# Antibody Fv variants against a Eubacteriales cupin domain-containing protein

The target is a cupin domain-containing protein from Eubacteriales: MLAKVLKDEGLIKSINGVNFVHKILKKGDVIDKHNHPGKEIVFAVMKGSFEITIGEEEKHLVKAGEALNFDGTNTISAVALDDSESLVVLVNKE

The starting Fv, numbered sequentially along each chain (H: marks heavy, L: marks light, and target residues take no prefix): VH: QVQLQESGPGLVKPSQTLSLTCSFSGFSLALSQGRFGWIRQPSGKGLEWLAHINKYDKKAYNPSLKSRLTISKDTSKNQVSLKITSVTAADTAVYFCARYNSVIEALDSWGQGTLVTVSS VL: DIQMTQSTSSLSASVGDRVTITCRASQSIDGNVNWYQQKPGKAVKLLIYWADSLQSGVPSRFSGSGSGTDYTLTISSLQQEDFATYFCQQEEGYIWTFGQGTKLEIK

In silico complex, binder last:
Amino acid sequence: MLAKVLKDEGLIKSINGVNFVHKILKKGDVIDKHNHPGKEIVFAVMKGSFEITIGEEEKHLVKAGEALNFDGTNTISAVALDDSESLVVLVNKE
Amino acid sequence: QVQLQESGPGLVKPSQTLSLTCSFSGFSLALSQGRFGWIRQPSGKGLEWLAHINKYDKKAYNPSLKSRLTISKDTSKNQVSLKITSVTAADTAVYFCARYNSVIEALDSWGQGTLVTVSS
Amino acid sequence: DIQMTQSTSSLSASVGDRVTITCRASQSIDGNVNWYQQKPGKAVKLLIYWADSLQSGVPSRFSGSGSGTDYTLTISSLQQEDFATYFCQQEEGYIWTFGQGTKLEIK
């Protein structure tokens, strides 16, 4: 096979300092507060919507077809506002 | 801050059931997407995973020990428990509880461990 | 089941040395390898996740690398407090598998 479909939950690919993480949440599920020091992050919503909190008080509503970019030094937490999926891309900073 | 503390009997006689409890603070079992589990280490040996459980009561067991293991949780007390039936001297070990953080896919919080000795 | 093999059971090194500890998977895995530090009587500490990602609060002298079957943990300048046993670990099919451990002794 020349190509591979990546559909599992969790880390689905790691290549050249870039991690791809698939998150699957039910309505009301929480992504616990954490950070990823040394990484640049893109949180892309593929299905549903999330209320995302960056750095304790900065809140964003991010819907399917949208993405949030932030420096991984900052903390993130999130609540799925309906059944939701995201692809999170984490890039090592040089 | 997440903290985990194991509680166990210290000494258990052969053929009896070993019961262990892990208490969590700084974290809610009812709300977390993580997994919570037990790992043991016999003296001078490596780490052996035993079981884990998530908030939806989905359980997994080490296949070689599965018939003797029962994992459970009590979300009102923020506790996870493990029972091992029909113990022998081979079950003498330090028992750790740990949290598998599904965000980073790693065991990011561990207890200090509790020694359980199986002896007549 | 995937086996994780740490072929070196113990190492001796001096403060300031660069130390590399290796771990081999029995079949190719896609970078989901974690590294842990264990000291007697202490809670086990996560160092590295996803093969190369440094856990928050872990000193930058620790790094990880690898792909496929071969993974390494590196300590760039060994400190006195780095005396410990180091384990690699992976998860597949909800089964957690650890390497046998490598004990690092500081001269």

Structures and outcomes here are all computed, with a prediction rather than an assay deciding each verdict.

1. The L:D30F mutant's predicted grip on the target is looser than the starting design's. L:Asp30, in CDR-L1, only grazes Leu11, Ile12 and Ser14, and the mutant cannot be placed reliably. A bulky aromatic ring may suit this spot less well than a small acid.

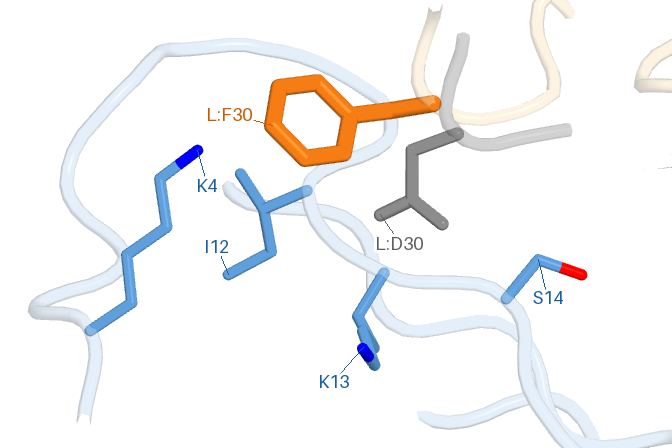
L:D30F beside Lys4, Ile12, Lys13 and Ser14, with the old side chain gray, the new one orange and target residues blue. In every panel, a dashed line is a polar contact in that particular model; only those that persist from model to model count as bonds in the text.

2. L:S53A is a predicted loss for binding. L:Ser53, in CDR-L2, hydrogen-bonds to Lys39, and alanine lacks the hydroxyl to do so. That is the likely cause, though there is no dependable model of the mutant complex.

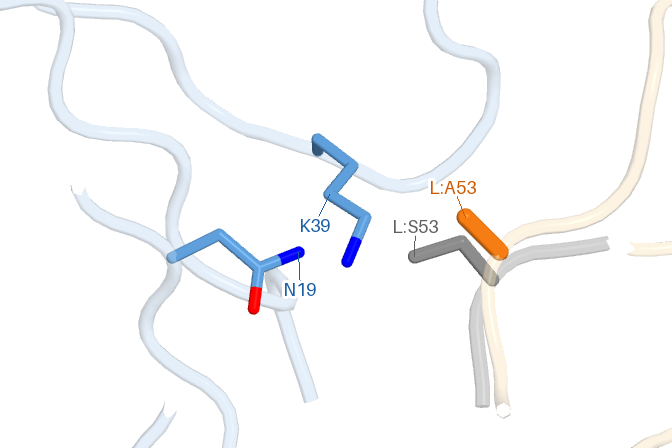
L:S53A with Asn19 and Lys39.

3. Under H:Y56Q, modelled binding is essentially unaffected. H:Tyr56, in CDR-H2, hydrogen-bonds to Asp29, whereas glutamine finds no lasting partner. The H:Ser32 bond to Asp32 and the packing of H:Gln33 against Asp29 also go, so all three contacts appear dispensable.

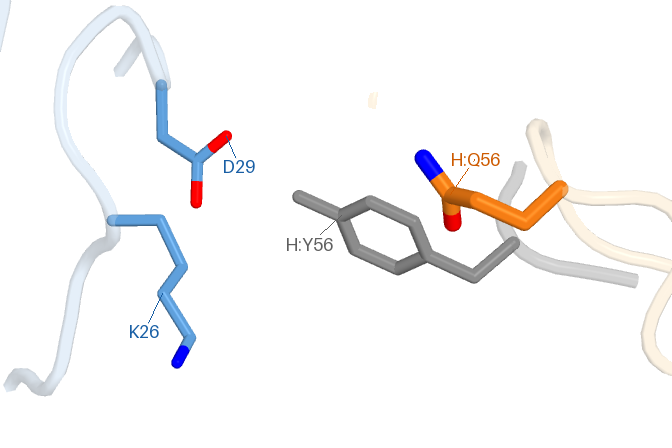
H:Y56Q with Lys26 and Asp29.

4. Introduced together, L:G31A/L:Y49M compromise predicted affinity. L:Gly31, in CDR-L1, brushes Leu11, while the framework residue L:Tyr49 lies against His36 and hydrogen-bonds to it. Methionine has neither ring nor hydroxyl, but the mutant's pose is uncertain and either substitution could be responsible.

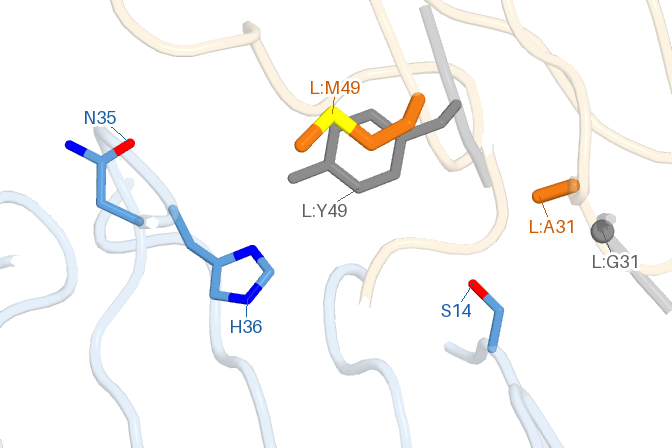
L:G31A/L:Y49M with Ser14, Asn35 and His36.

5. Bearing H:V103N, the Fv is predicted to bind far more strongly. H:Val103, in CDR-H3, simply rests against His34. Asparagine keeps that packing and adds hydrogen bonds to Lys23, His34 and the Asp32 backbone. Its similarly sized amide seems to satisfy polar groups that valine cannot. This mutant replaces the starting design as the current lead.

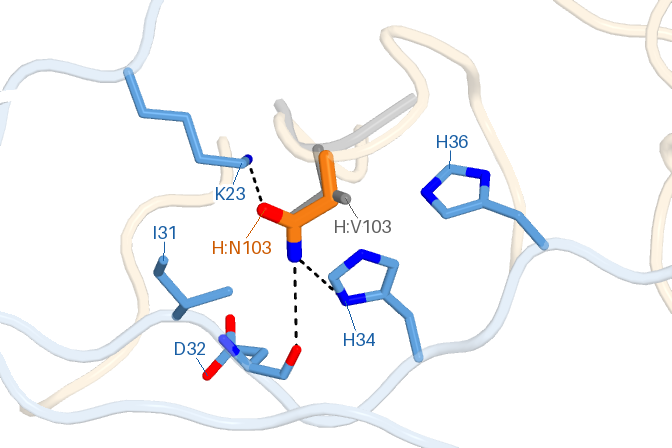
H:V103N with Lys23, Ile31, Asp32, His34 and His36.

6. For H:L31F, the modelled interface binds much as the current lead's does. Leucine and phenylalanine both just skim Val30 from CDR-H1, so the larger side chain finds nothing more to hold.

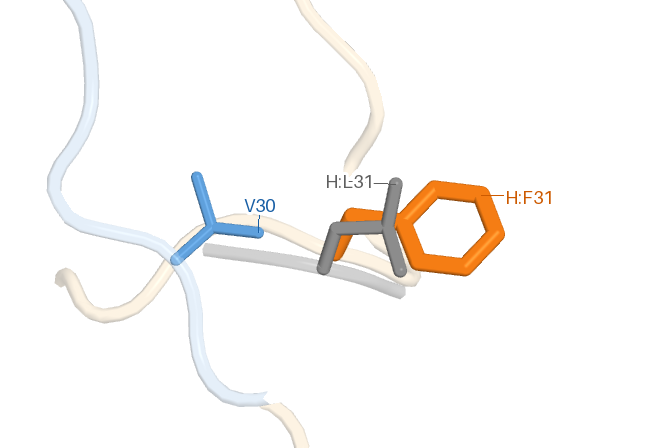
H:L31F beside Val30.

7. The H:S32G mutant's computed grip is no tighter or looser than before. This CDR-H1 position gives up its hydrogen bond to Asp32, leaving glycine in glancing contact with Val30 and Asp32. A new bond from L:Ser56 to Asn35 may compensate, or the original may be worth little.

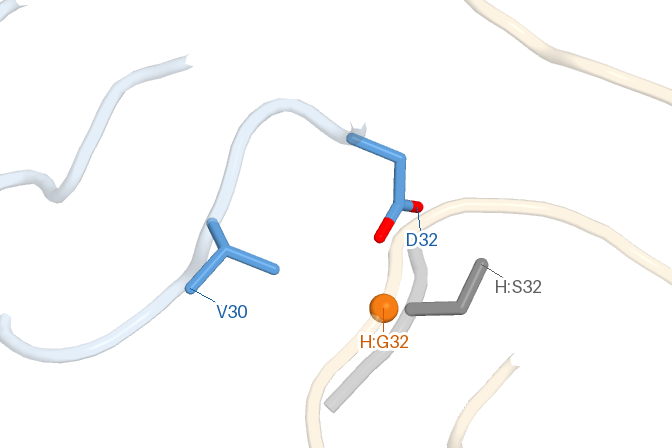
H:S32G with Val30 and Asp32.

8. H:Y56D is predicted to be binding-neutral. In the current lead, H:Tyr56 leans on Lys26 and hydrogen-bonds to Asp29, while aspartate engages neither steadily. As with glutamine, the result suggests that the tyrosine contributes less than its contacts imply.

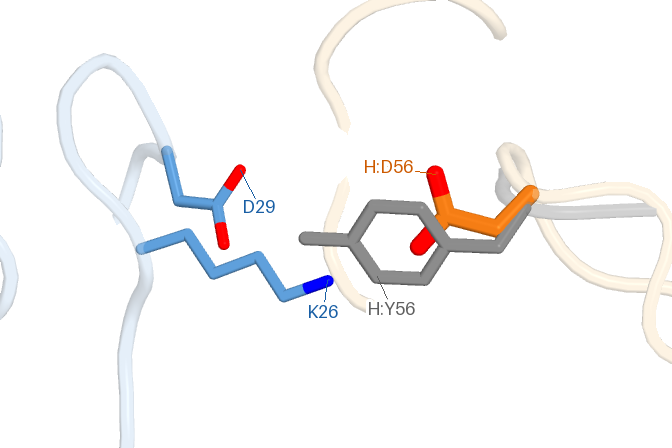
H:Y56D with Lys26 and Asp29.

9. Under L:S53W, predicted binding is worse. Tryptophan trades the Lys39 hydrogen bond for packing against Asn19, His36, Lys39 and Leu90, and L:Trp50 loses touch with Asn19. Elsewhere, H:Leu31 gains packing and a backbone hydrogen bond with Val30, and H:Gln33 meets Leu25. The added contacts apparently cannot make up for losing a small polar partner for Lys39.

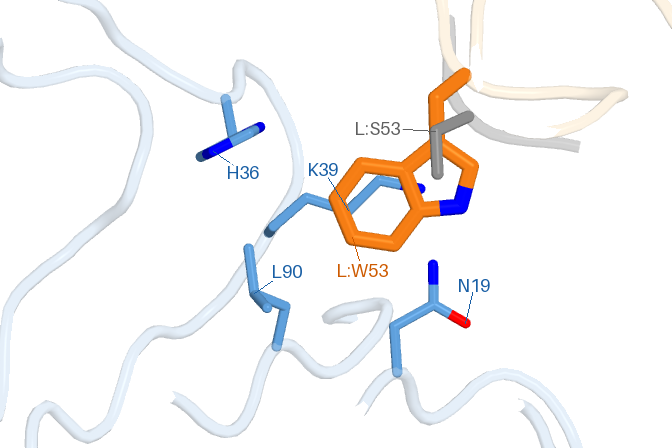
L:S53W with Asn19, His36, Lys39 and Leu90.

10. Introduced into the current lead, H:A30S conserves predicted affinity. Neither alanine nor serine at this CDR-H1 position makes persistent contact with the target, so the hydroxyl probably has nothing to add.

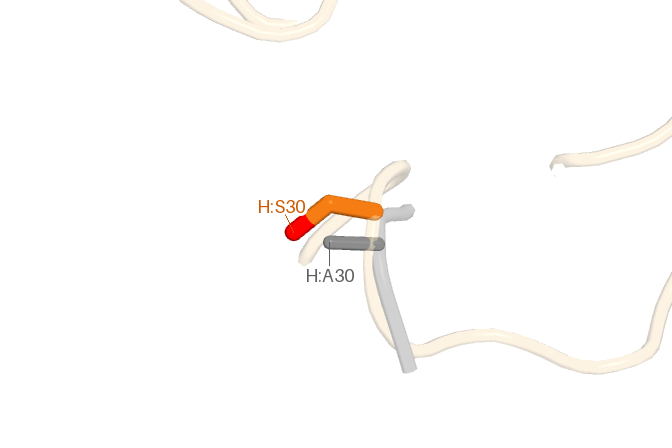
H:A30S, with no target residue near enough to draw.

11. Bearing L:W50M, the Fv is expected to bind more strongly. L:Trp50, in CDR-L2, spans Leu11, Asn19, Val21, His36 and Leu90, and methionine keeps only the first three. The backbones of H:Ser102 and H:Asn103 gain hydrogen bonds to Lys23 and His36 respectively, and L:Asp30 forms a salt bridge with Lys4. Meanwhile, H:Ser32 and H:Asn103 lose their bonds to Asp32, as does H:Glu105 to the Leu11 backbone. A slimmer, flexible hydrophobe may let the whole interface settle better. This mutant becomes the current lead.

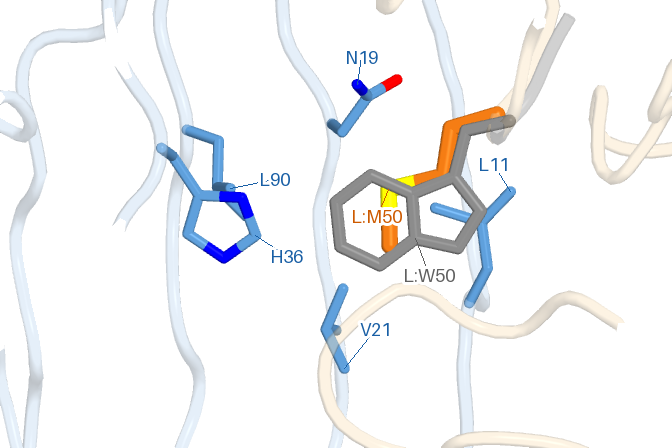
L:W50M with Leu11, Asn19, Val21, His36 and Leu90.

12. For H:E105D, the modelled interface binds worse. Both acids sit against Gly10 and Leu11 from CDR-H3, and aspartate even adds a hydrogen bond to the Leu11 backbone, while the H:Asn103 backbone loses its bond to His36. The shorter side chain may shift the loop, but the contacts do not clearly explain the loss.

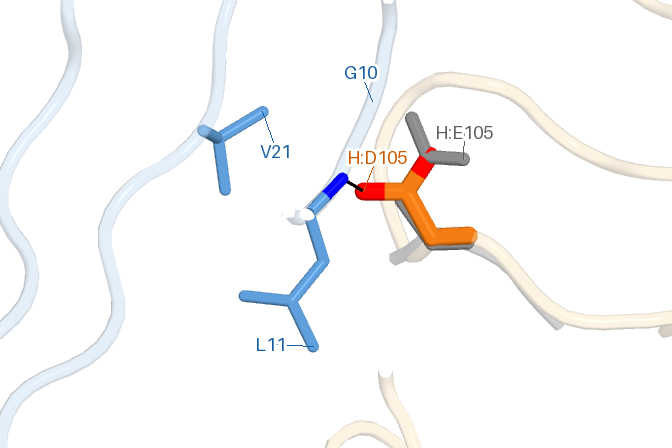
H:E105D with Gly10, Leu11 and Val21.

13. The H:Q33M/H:I104F mutant's predicted grip is tighter than before. In CDR-H1, methionine lies against Asp29 as glutamine does. In CDR-H3, H:Ile104 hardly reaches His36, whereas phenylalanine packs against both His34 and His36. H:Asn103 regains its bond to the Asp32 backbone and loses the one to His36, and H:Glu105 comes off Leu11. Aromatic packing on the histidines is a plausible explanation, but neither substitution is tested alone. Both pass into the current lead.

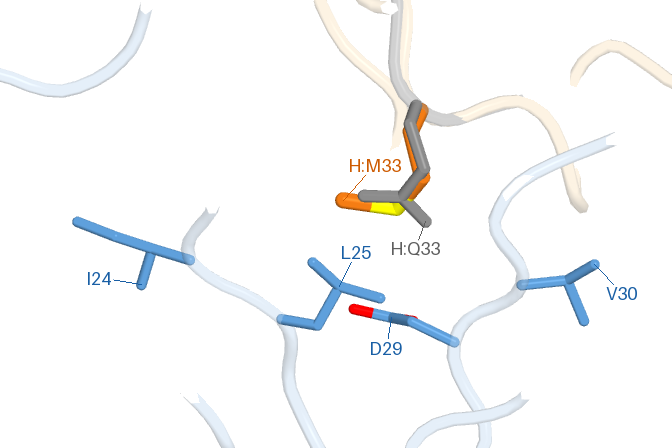
H:Q33M with Ile24, Leu25, Asp29 and Val30.

14. H:K55H is computed to be binding-neutral. H:Lys55, in CDR-H2, forms a salt bridge with Asp29, which the shorter, mostly uncharged histidine scarcely reaches. Like its neighbour H:Tyr56, the lysine seems to gain little from this aspartate.

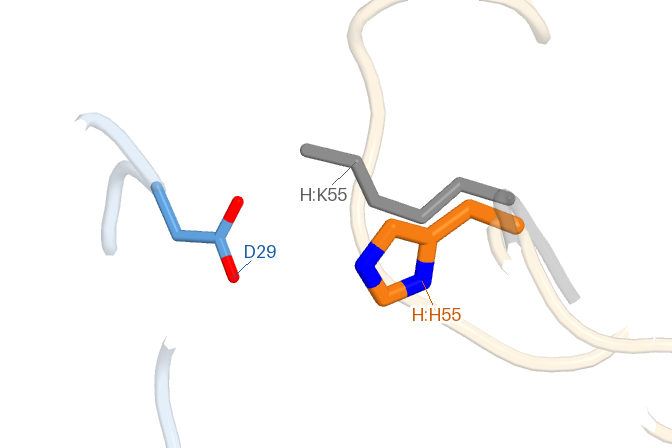
H:K55H beside Asp29.

15. Under H:N103P, predicted binding is worse. Proline still rests on His34 but loses the hydrogen bonds to it and to the Asp32 backbone, and a new bond from H:Ser102 to Lys23 does not rescue it. Proline may also constrain the loop, but together with valine it suggests that packing alone is insufficient here.

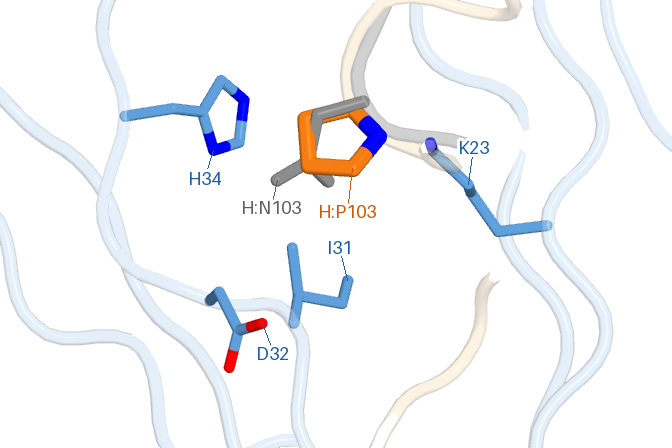
H:N103P with Lys23, Ile31, Asp32 and His34.

16. Introduced together, H:E105Y/L:S53I severely compromise predicted affinity. H:Glu105 contacts only Gly10, while tyrosine also covers Leu11 and Val21 and hydrogen-bonds to Lys23. L:Ile53 touches Lys39 without serine's hydrogen bond. H:Arg35 gains a salt bridge with Glu9 and H:Asn103 a bond to Lys23, but L:Met50 loses Val21. The missing serine bond fits the other losses at that position, and tyrosine may displace the methionine, though the two effects cannot be separated.

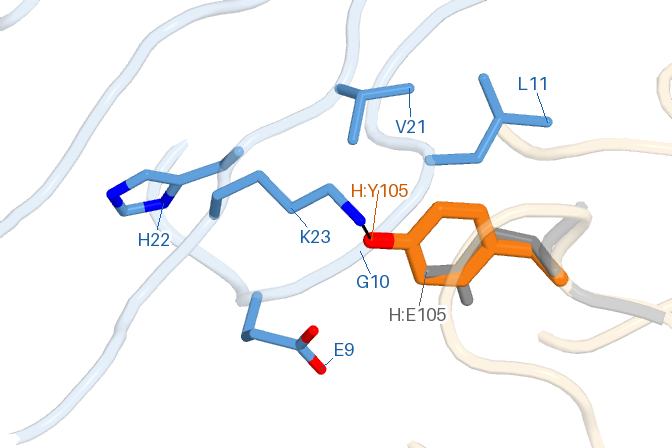
H:E105Y with Glu9, Gly10, Leu11, Val21, His22 and Lys23.

The best design carries H:Q33M/H:V103N/H:I104F/L:W50M and is predicted to bind far better than the start: VH: QVQLQESGPGLVKPSQTLSLTCSFSGFSLALSMGRFGWIRQPSGKGLEWLAHINKYDKKAYNPSLKSRLTISKDTSKNQVSLKITSVTAADTAVYFCARYNSNFEALDSWGQGTLVTVSS VL: DIQMTQSTSSLSASVGDRVTITCRASQSIDGNVNWYQQKPGKAVKLLIYMADSLQSGVPSRFSGSGSGTDYTLTISSLQQEDFATYFCQQEEGYIWTFGQGTKLEIK

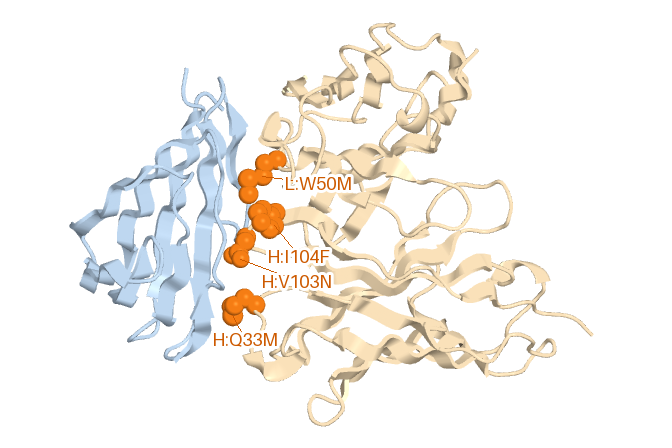
The final complex, with the target pale blue, the binder pale orange and side chains that differ from the start as orange spheres.

The predictions favor an interface carried by CDR-H3 and CDR-L2. The clearest preference is for a compact amide, H:Asn103, that hydrogen-bonds to His34 and the Asp32 backbone. Beside it, the aromatic H:Phe104 against His34 and His36 is favored, at least in combination with H:Met33. On the light chain, they favor the flexible, hydrophobic L:Met50 over Leu11, Asn19 and Val21, and the small hydroxyl of L:Ser53 facing Lys39. L:Asp30, which pairs with Lys4 and Lys13 in the final model, is worth keeping, as are H:Glu105 and the jointly tested L:Gly31 and L:Tyr49.

The single substitutions in CDR-H1 and CDR-H2, mostly facing Asp29, Val30 and Asp32, make little predicted difference. The changes to avoid are nonpolar replacements for H:Asn103 or L:Ser53, a bulky ring in place of L:Asp30, and a shorter acid in place of H:Glu105. On this target, the predictions reward a few well-placed polar groups and well-fitted packing more than a larger number of contacts.